Researcher: A phenylalanine on one of the target's helices sits amid the site, with two binder leucines against it. The target is a periplasmic thioredoxin of cytochrome c-type biogenesis from Psychromonas, possibly just one domain of it, and the binder is a nanobody, numbered sequentially along its chain.

Target sequence: MIKQTNLEQLQKSLSENETCVVNLTADWCSDCTDQSLNLETFSEKLSDKNINVYTLSMQKEKKVYLSPEHQSFTESVGGHGFPRTVLIINGKVIDAENVEIISATQLDELAQKFLQQL

Starting nanobody: QVQLQESGGGLVQAGGSLRLSCAKSGRSSSTLVMGWFRQAPGKEREFVAAIQLLMDRTNYADSVKGRFTILRDKGMNTAYLQMNSLEPEDTAVYYCAAGLKLSSDLDEYEFWGQGTQVTVSS

Predicted complex (target, then binder):
């Protein structure tokens, strides 16, 4: 199941050593909207391992972050590029290089890649 | 809201080792970096080391490279400074700091601890 989150809740989950996927998006991003059509199926492939998939909006308008904290988080995991689909294991970012993985086929491959890293 | 508490300071002989700890409590979203600064008597507070909590990237002052290691616990709430091969010049009050950006600039750190004394005798 896809869960909407915010930065405060996510950071709390990371400090509690959660293993999860976080999908960083921007409200203006058409690729993020297109990706959203396929995210539920992606999350179902991860649900057998009890891995939550979170969505987190970083920008409401193009190039305008919601806060300095959102900007710093984004820069820490690889910088601008939405959607960015990040694997976190035990509260630590493990794979943050998956940008613009949008189609159902691409997300299926990404889910298998992530499952292999657990 | 974020509170930092240092521990582990003390007196040690030159060549010895000491490990400092810093526990962070409070709102986590306002901190992505934990670090250490130090202030010797009569000197300005200077950067020692910092670690970025998401990806474990580190930065060290040149004067401590190879002797000090910054580490963190599995969570995002504790940083350690392992200090080896200590010299009398390392004598200072050591301050834990937290902020958003991996930097040697103390102005980038919003939250600070009270400090712990490290004294290295010859």
């Amino acid at each position: 199941m896809i869960k909407q989150t915010n930065l405060e809740q996510l950071q709390k989950s990371l400090s509690e050593n959660e293993t999860c996927v976080v999908n960083l998006t921007a409200d203006w991003c058409s690729d993020c909207t297109d990706q959203s059509l396929n995210l539920e199926t992606f999350s179902e492939k991860l649900s057998d391992k009890n891995i939550n998939v979170y969505t987190l909006s970083m920008q409401k308008e193009k190039k305008v972050y919601l806060s300095p904290e959102h900007q710093s988080f984004t820069e820490s995991v690889g910088g601008h590029g939405f959607p960015r689909t990040v694997l976190i294991i035990n509260g630590k970012v493990i794979d943050a290089e998956n940008v613009e993985i949008i189609s159902a086929t691409q997300l299926d491959e990404l889910a298998q890649k992530f499952l292999q890293q657990l | 809201q974020v509170q930092l508490q240092e521990s582990g300071g003390g007196l040690v002989q030159a060549g010895g080792s000491l490990r400092l700890s810093c526990a962070k409590s409070g709102r986590s979203s306002s901190t992505l970096v934990m670090g250490w600064f130090r202030q010797a008597p009569g000197k300005e507070r200077e950067f020692v080391a910092a670690i970025q909590l998401l990806m474990d990237r580190t930065n060290y002052a040149d004067s401590v490279k190879g002797r000090f290691t910054i580490l963190r616990d599995k969570g995002m709430n504790t940083a350690y400074l392992q200090m080896n091969s200590l010299e009398p010049e390392d004598t200072a009050v050591y301050y834990c700091a937290a902020g958003l950006k991996l930097s040697s600039d103390l102005d980038e750190y919003e939250f600070w601890g009270q400090g712990t004394q490290v004294t290295v005798s010859s």

Modeller: That residue is target F73. The site spans helical positions around it and around target E8 and Q11, plus target K92 and V93 on a strand. Every structure and binding effect here is computed, not measured.

Researcher: Binder L32, in CDR1, rests on target S72 and F73. Binder L54, in CDR2, touches target F73 and makes a backbone hydrogen bond with target V93. I claim L32F+L54K binds better than the start. Do you agree?

Modeller: I disagree; predicted binding is far worse, with no reliable pose. Lysine may put a charge against a hydrophobic patch, but the two replacements can't be separated.

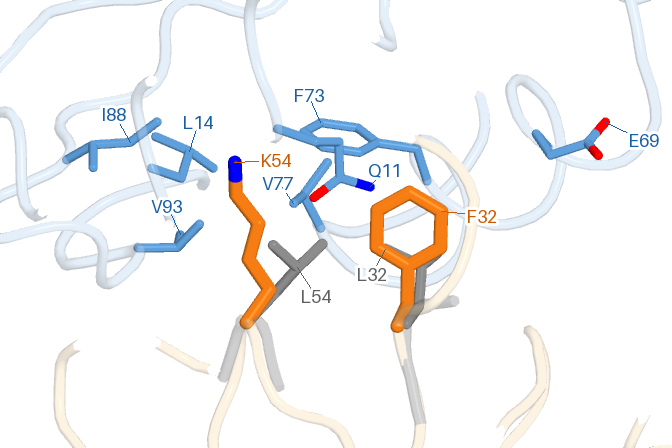
L32F+L54K overlaid on the earlier pose near target F73 and V93, with old side chains gray, new ones orange and target residues blue. Only one of the repeated predictions is pictured each time, with dashes for its possible hydrogen bonds; the text goes by what most predictions agree on, which may be fewer bonds.

Researcher: Binder M55, in CDR2, lies against target V93. Should M55L be avoided?

Modeller: Yes, predicted binding drops sharply, and the placement is uncertain. Both residues are hydrophobic, so perhaps branched leucine can't follow the surface as flexible methionine does.

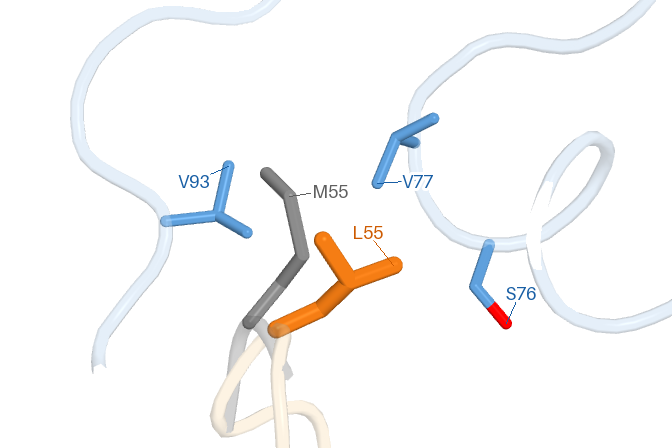
M55L overlaid on the earlier pose near target S76, V77 and V93.

Researcher: Suppose someone swaps in L54I, changing the leucine on target F73. Is that an upgrade?

Modeller: No, a predicted downgrade, with no dependable pose. Isoleucine branches closer to the backbone, which might disturb the packing or the hydrogen bond to target V93.

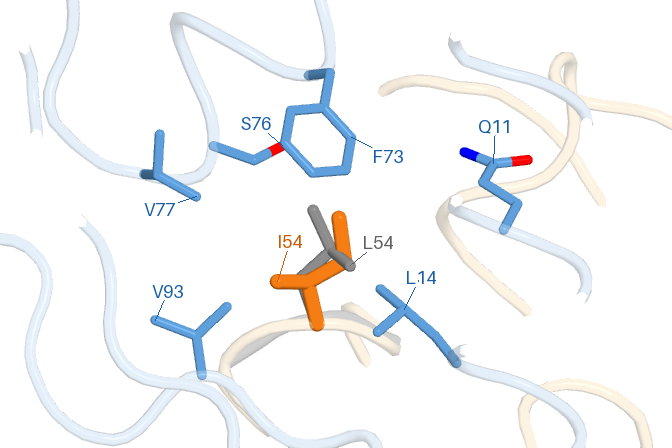
L54I beside target L14, F73 and V93.

Researcher: Binder L100, in CDR3, covers target P68, E69 and S72. Frankly, is L100S bad news?

Modeller: Yes, modelled binding suffers badly, and no pose is convincing. Serine is probably too small and polar to cover that stretch of helix.

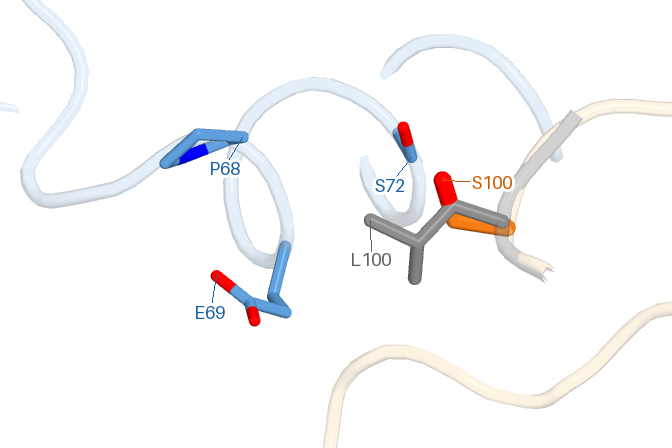
L100S overlaid on the earlier pose near target P68, E69 and S72.

Researcher: In CDR1, binder S28 grazes target E8, Q11 and K12, while binder S29 touches target L7 and E8 and hydrogen-bonds to the latter. My claim is that S28G+S29A improves binding. Agreed?

Modeller: No, it is predicted to bind worse, and its position is unclear. Losing the hydroxyls could cost the bond to target E8, and glycine could loosen the loop.

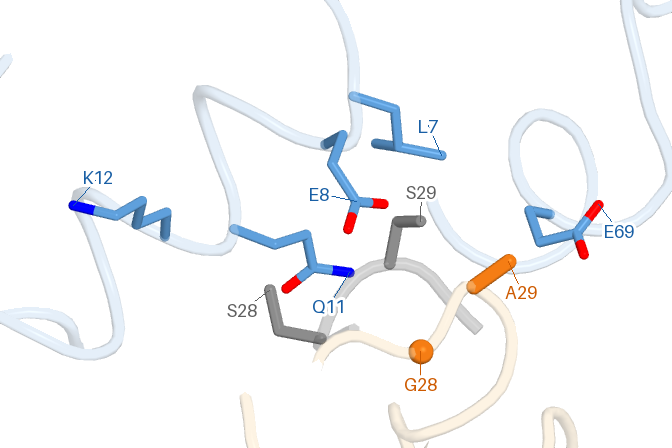
S28G+S29A overlaid on the earlier pose near target L7, E8 and Q11.

Researcher: Is L32M+L100N one to avoid? It replaces the binder leucines that flank target S72.

Modeller: Yes, computed binding falls steeply, without a trustworthy pose. A polar residue at binder position 100 echoes the serine design, though the methionine may contribute too.

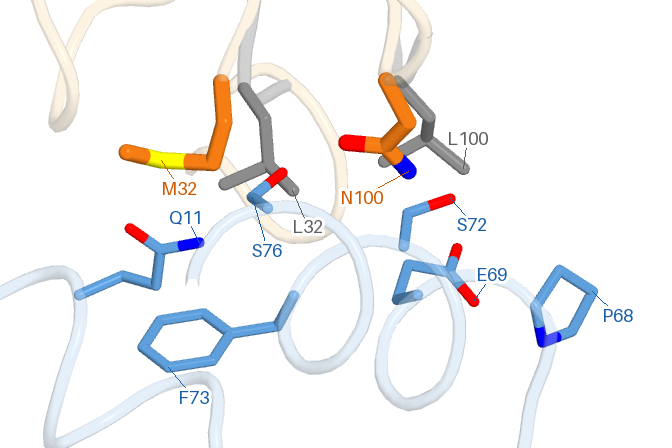
L32M+L100N overlaid on the earlier pose near target P68, S72 and F73.

Researcher: Suppose we take L54W+L100N, altering the leucine contacts with target F73 and with target P68, E69 and S72. An upgrade?

Modeller: No, a large predicted downgrade, and the pose is unresolved. Tryptophan may crowd its site, or asparagine may cover the helix poorly, or both.

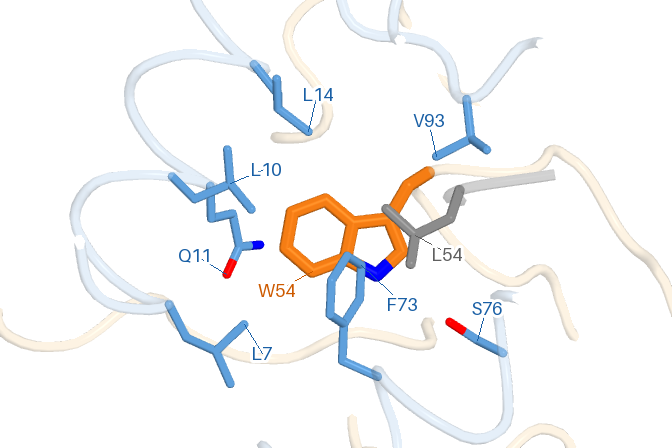
L54W beside target L14, F73 and V93.

Researcher: Binder R27, in CDR1, leans on target E8, and binder L100 still lies on the helix at target P68. Is R27K+L100F bad news?

Modeller: Yes, expected binding suffers greatly, with no credible placement. Lysine keeps the charge and phenylalanine stays hydrophobic, so shape may matter, though I can't say at which position.

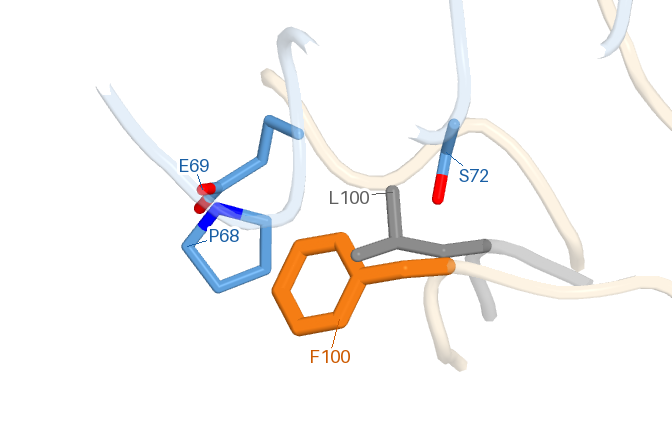
L100F beside target P68, E69 and S72.

Researcher: Binder D56, in CDR2, touches target K92 and forms a salt bridge with it. I say D56R is the better binder. Agree or disagree?

Modeller: Disagree; it is predicted to bind far worse, and no pose is reliable. Reversing the charge presumably turns attraction to the lysine into repulsion.

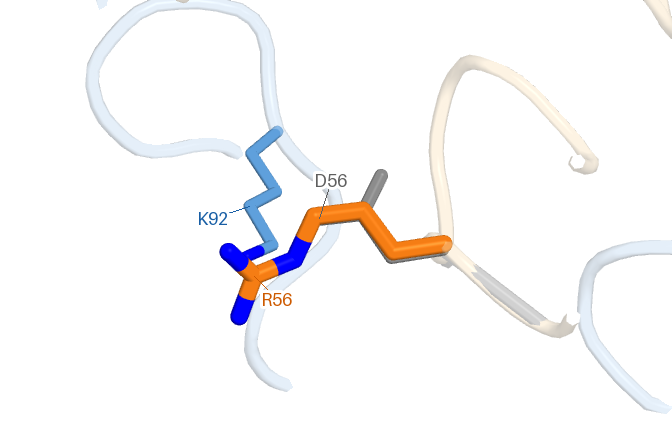
D56R overlaid on the earlier pose near target K92.

Researcher: Binder S28 only brushes the helix at target E8, while binder Q52, in CDR2, hydrogen-bonds to target S76. Should S28Q+Q52L be avoided?

Modeller: Yes, predicted binding drops, and the arrangement is uncertain. Leucine's side chain can't make that hydrogen bond, but the longer residue at binder position 28 could also be responsible.

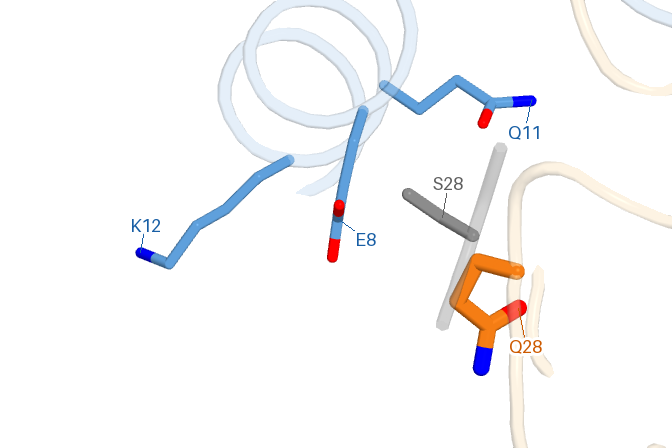
S28Q beside target E8, Q11 and K12.

Researcher: Binder L54 sits on target F73, and binder R57, also in CDR2, just reaches target S76. Would L54F+R57H be an upgrade?

Modeller: No, a steep downgrade in the prediction, with no settled pose. Every replacement of L54 so far fares poorly, suggesting a close fit for leucine, although only isoleucine appears alone.

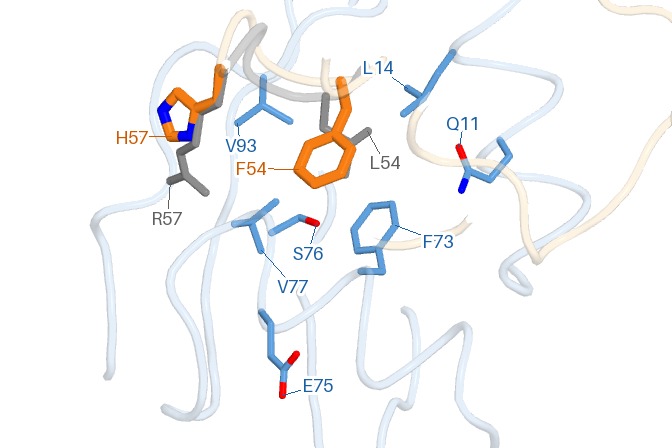
L54F+R57H overlaid on the earlier pose near target F73, S76 and V93.

Researcher: Binder R27 meets target E8, and binder D56 pairs with target K92. Honestly, is R27H+D56H bad news?

Modeller: Yes, modelled binding suffers heavily, and the pose is doubtful. Histidine is mostly neutral, so both positions probably lose a charge that complements the target.

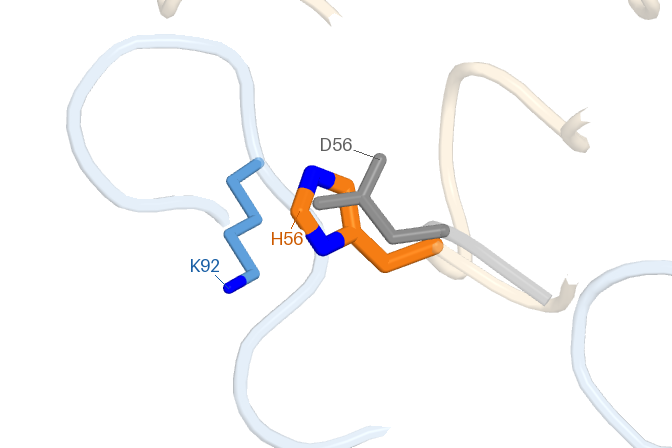
D56H beside target K92.

Researcher: Take binder S28 alone, with its faint contact to target E8, Q11 and K12. I claim S28T beats the best design so far, which is still the start. Agreed?

Modeller: Agreed, it is predicted to bind better. Binder T28 hydrogen-bonds to target E8, makes backbone hydrogen bonds with target E8 and Q11, and packs against the latter. Threonine keeps the hydroxyl, and its extra methyl may steady the loop. S28T carries forward.

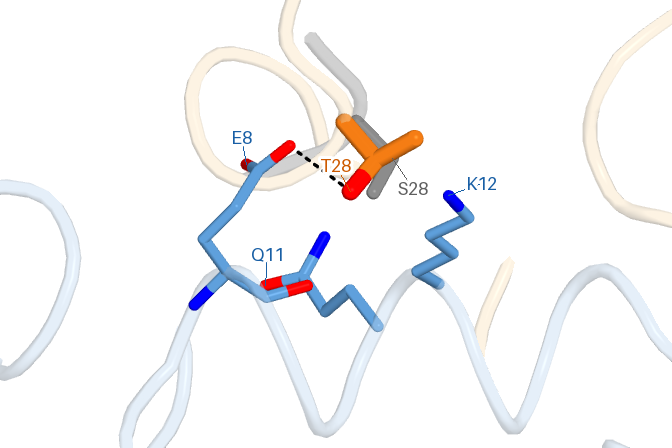
S28T beside target E8, Q11 and K12.

Researcher: On that background, should we avoid D56E, which changes the aspartate paired with target K92?

Modeller: Yes, predicted binding drops. The salt bridge survives, and new contacts join binder S30 to target E69, binder L54 to target V93, and binder L100 to target S72. But binder T28 loses its hydrogen bonds, so the longer side chain may shift the whole nanobody.

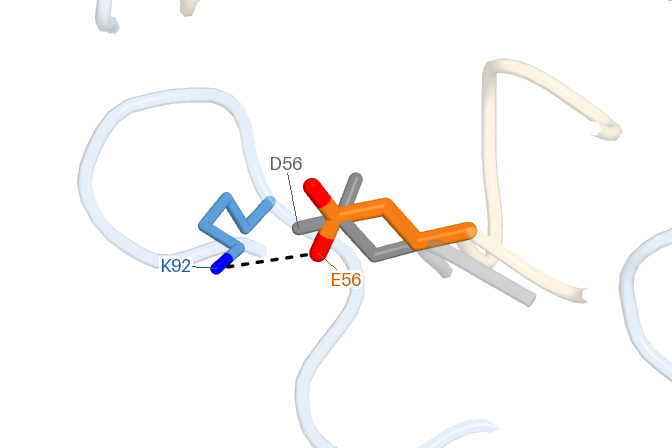
D56E beside target K92.

Researcher: Binder S30, in CDR1, hardly contacts target E69. Suppose we swap in S30G. An upgrade?

Modeller: No, a computed downgrade. Glycine grazes the same residue, but binder T28 and T31 lose backbone hydrogen bonds to target Q11. Added flexibility may unsettle the neighbouring backbone.

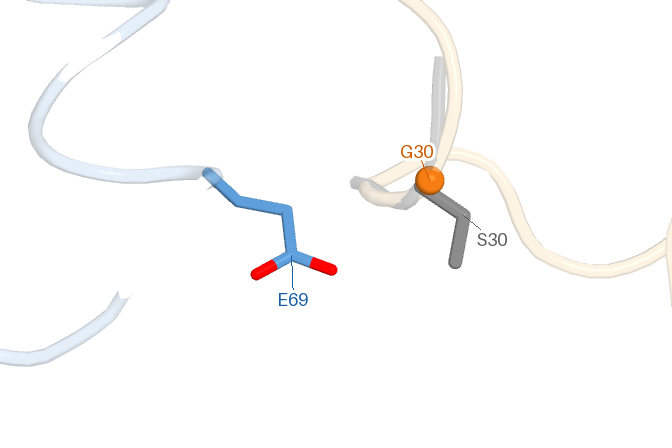
S30G beside target E69.

Researcher: Back to binder L100, lying across target P68, E69 and S72. Is L100P bad news?

Modeller: Yes, predicted binding suffers severely, with no clear pose. Proline has less reach and constrains the backbone. Together with the other replacements here, that suggests leucine's size and shape suit this spot.

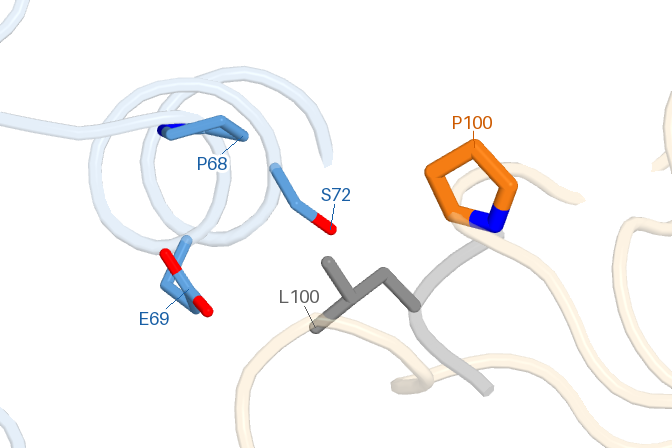
L100P beside target P68, E69 and S72.

Researcher: Binder T28 hydrogen-bonds to target E8 and Q11. I claim T28N binds better than the best design so far. Do you agree?

Modeller: I disagree; predicted binding is worse. Asparagine only skims those two residues. It is polar too, so threonine's compact geometry probably matters more than polarity alone.

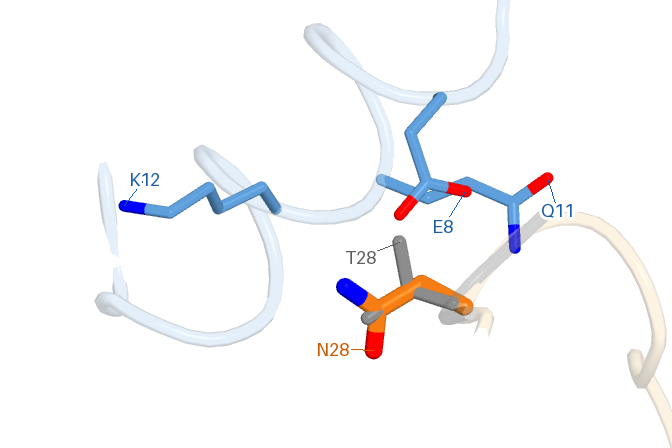
T28N beside target E8, Q11 and K12.

Researcher: Binder L32 rests on target S72 and F73, and binder D56 bridges to target K92. Should L32W+D56E be avoided?

Modeller: No, it boosts predicted binding, and both replacements carry forward. Binder W32 packs against target L7, Q11, E69 and F73 and hydrogen-bonds to the backbone of target E69, while binder E56 keeps the salt bridge. Binder T28 loses its hydrogen bonds, but binder S29 gains a backbone one to target Q11, and binder L54 and M55 add packing on target V93 and S76, respectively.

Since D56E alone scores worse, the gain probably comes from tryptophan spanning two helices, though it may depend on the pairing.

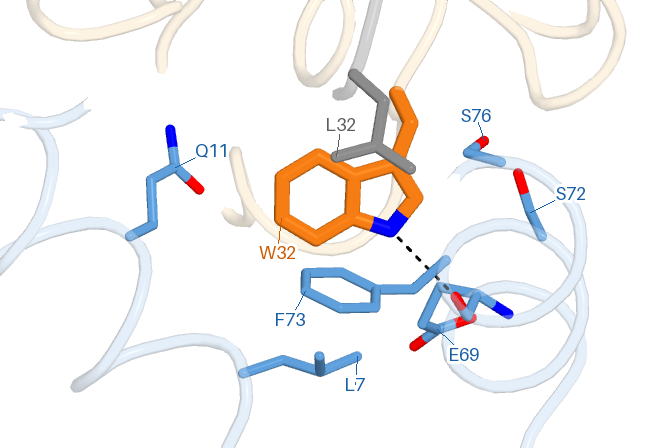
L32W beside target L7, Q11, E69 and F73.

Researcher: Which design comes out best overall?

Modeller: S28T+L32W+D56E. It is predicted to bind far better than the start, with moderate confidence in its interface.

Final nanobody: QVQLQESGGGLVQAGGSLRLSCAKSGRTSSTWVMGWFRQAPGKEREFVAAIQLLMERTNYADSVKGRFTILRDKGMNTAYLQMNSLEPEDTAVYYCAAGLKLSSDLDEYEFWGQGTQVTVSS

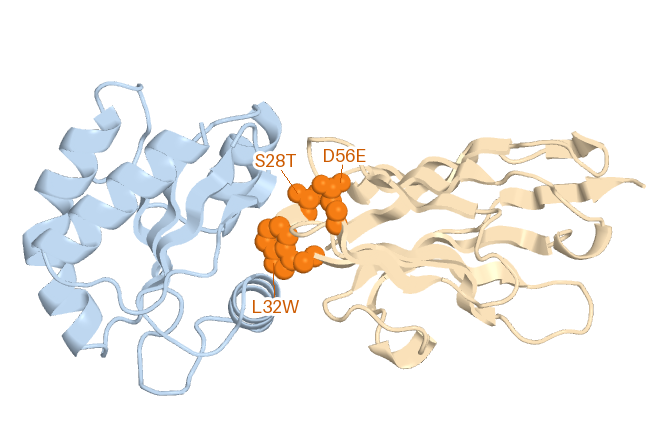
The final complex, with the target pale blue, the binder pale orange and side chains that differ from the start as orange spheres.

Researcher: What does this target want from a binder?

Modeller: The predictions favor hydrophobic side chains of particular shapes: tryptophan at binder position 32 between target L7 and F73, leucine at 54 on target F73 and V93, methionine at 55 on target S76 and V93, and leucine at 100 across target P68, E69 and S72.

Around that core, they favor an acidic residue at binder position 56 facing target K92, with glutamate preferred only in tryptophan's company. Binder Q52 and R57 hydrogen-bond to target S76. Binder S29 and framework residues G75 and N77 hydrogen-bond to target Q11, while binder M76 packs on target Q11 and L14. Threonine is favored at binder position 28, although its hydrogen bonds don't persist in the final design.

The predictions argue against a positive charge opposite target K92, glycine at binder position 30, and small polar residues or proline at 100. Even conservative replacements at binder positions 54 and 55 are expected to weaken binding.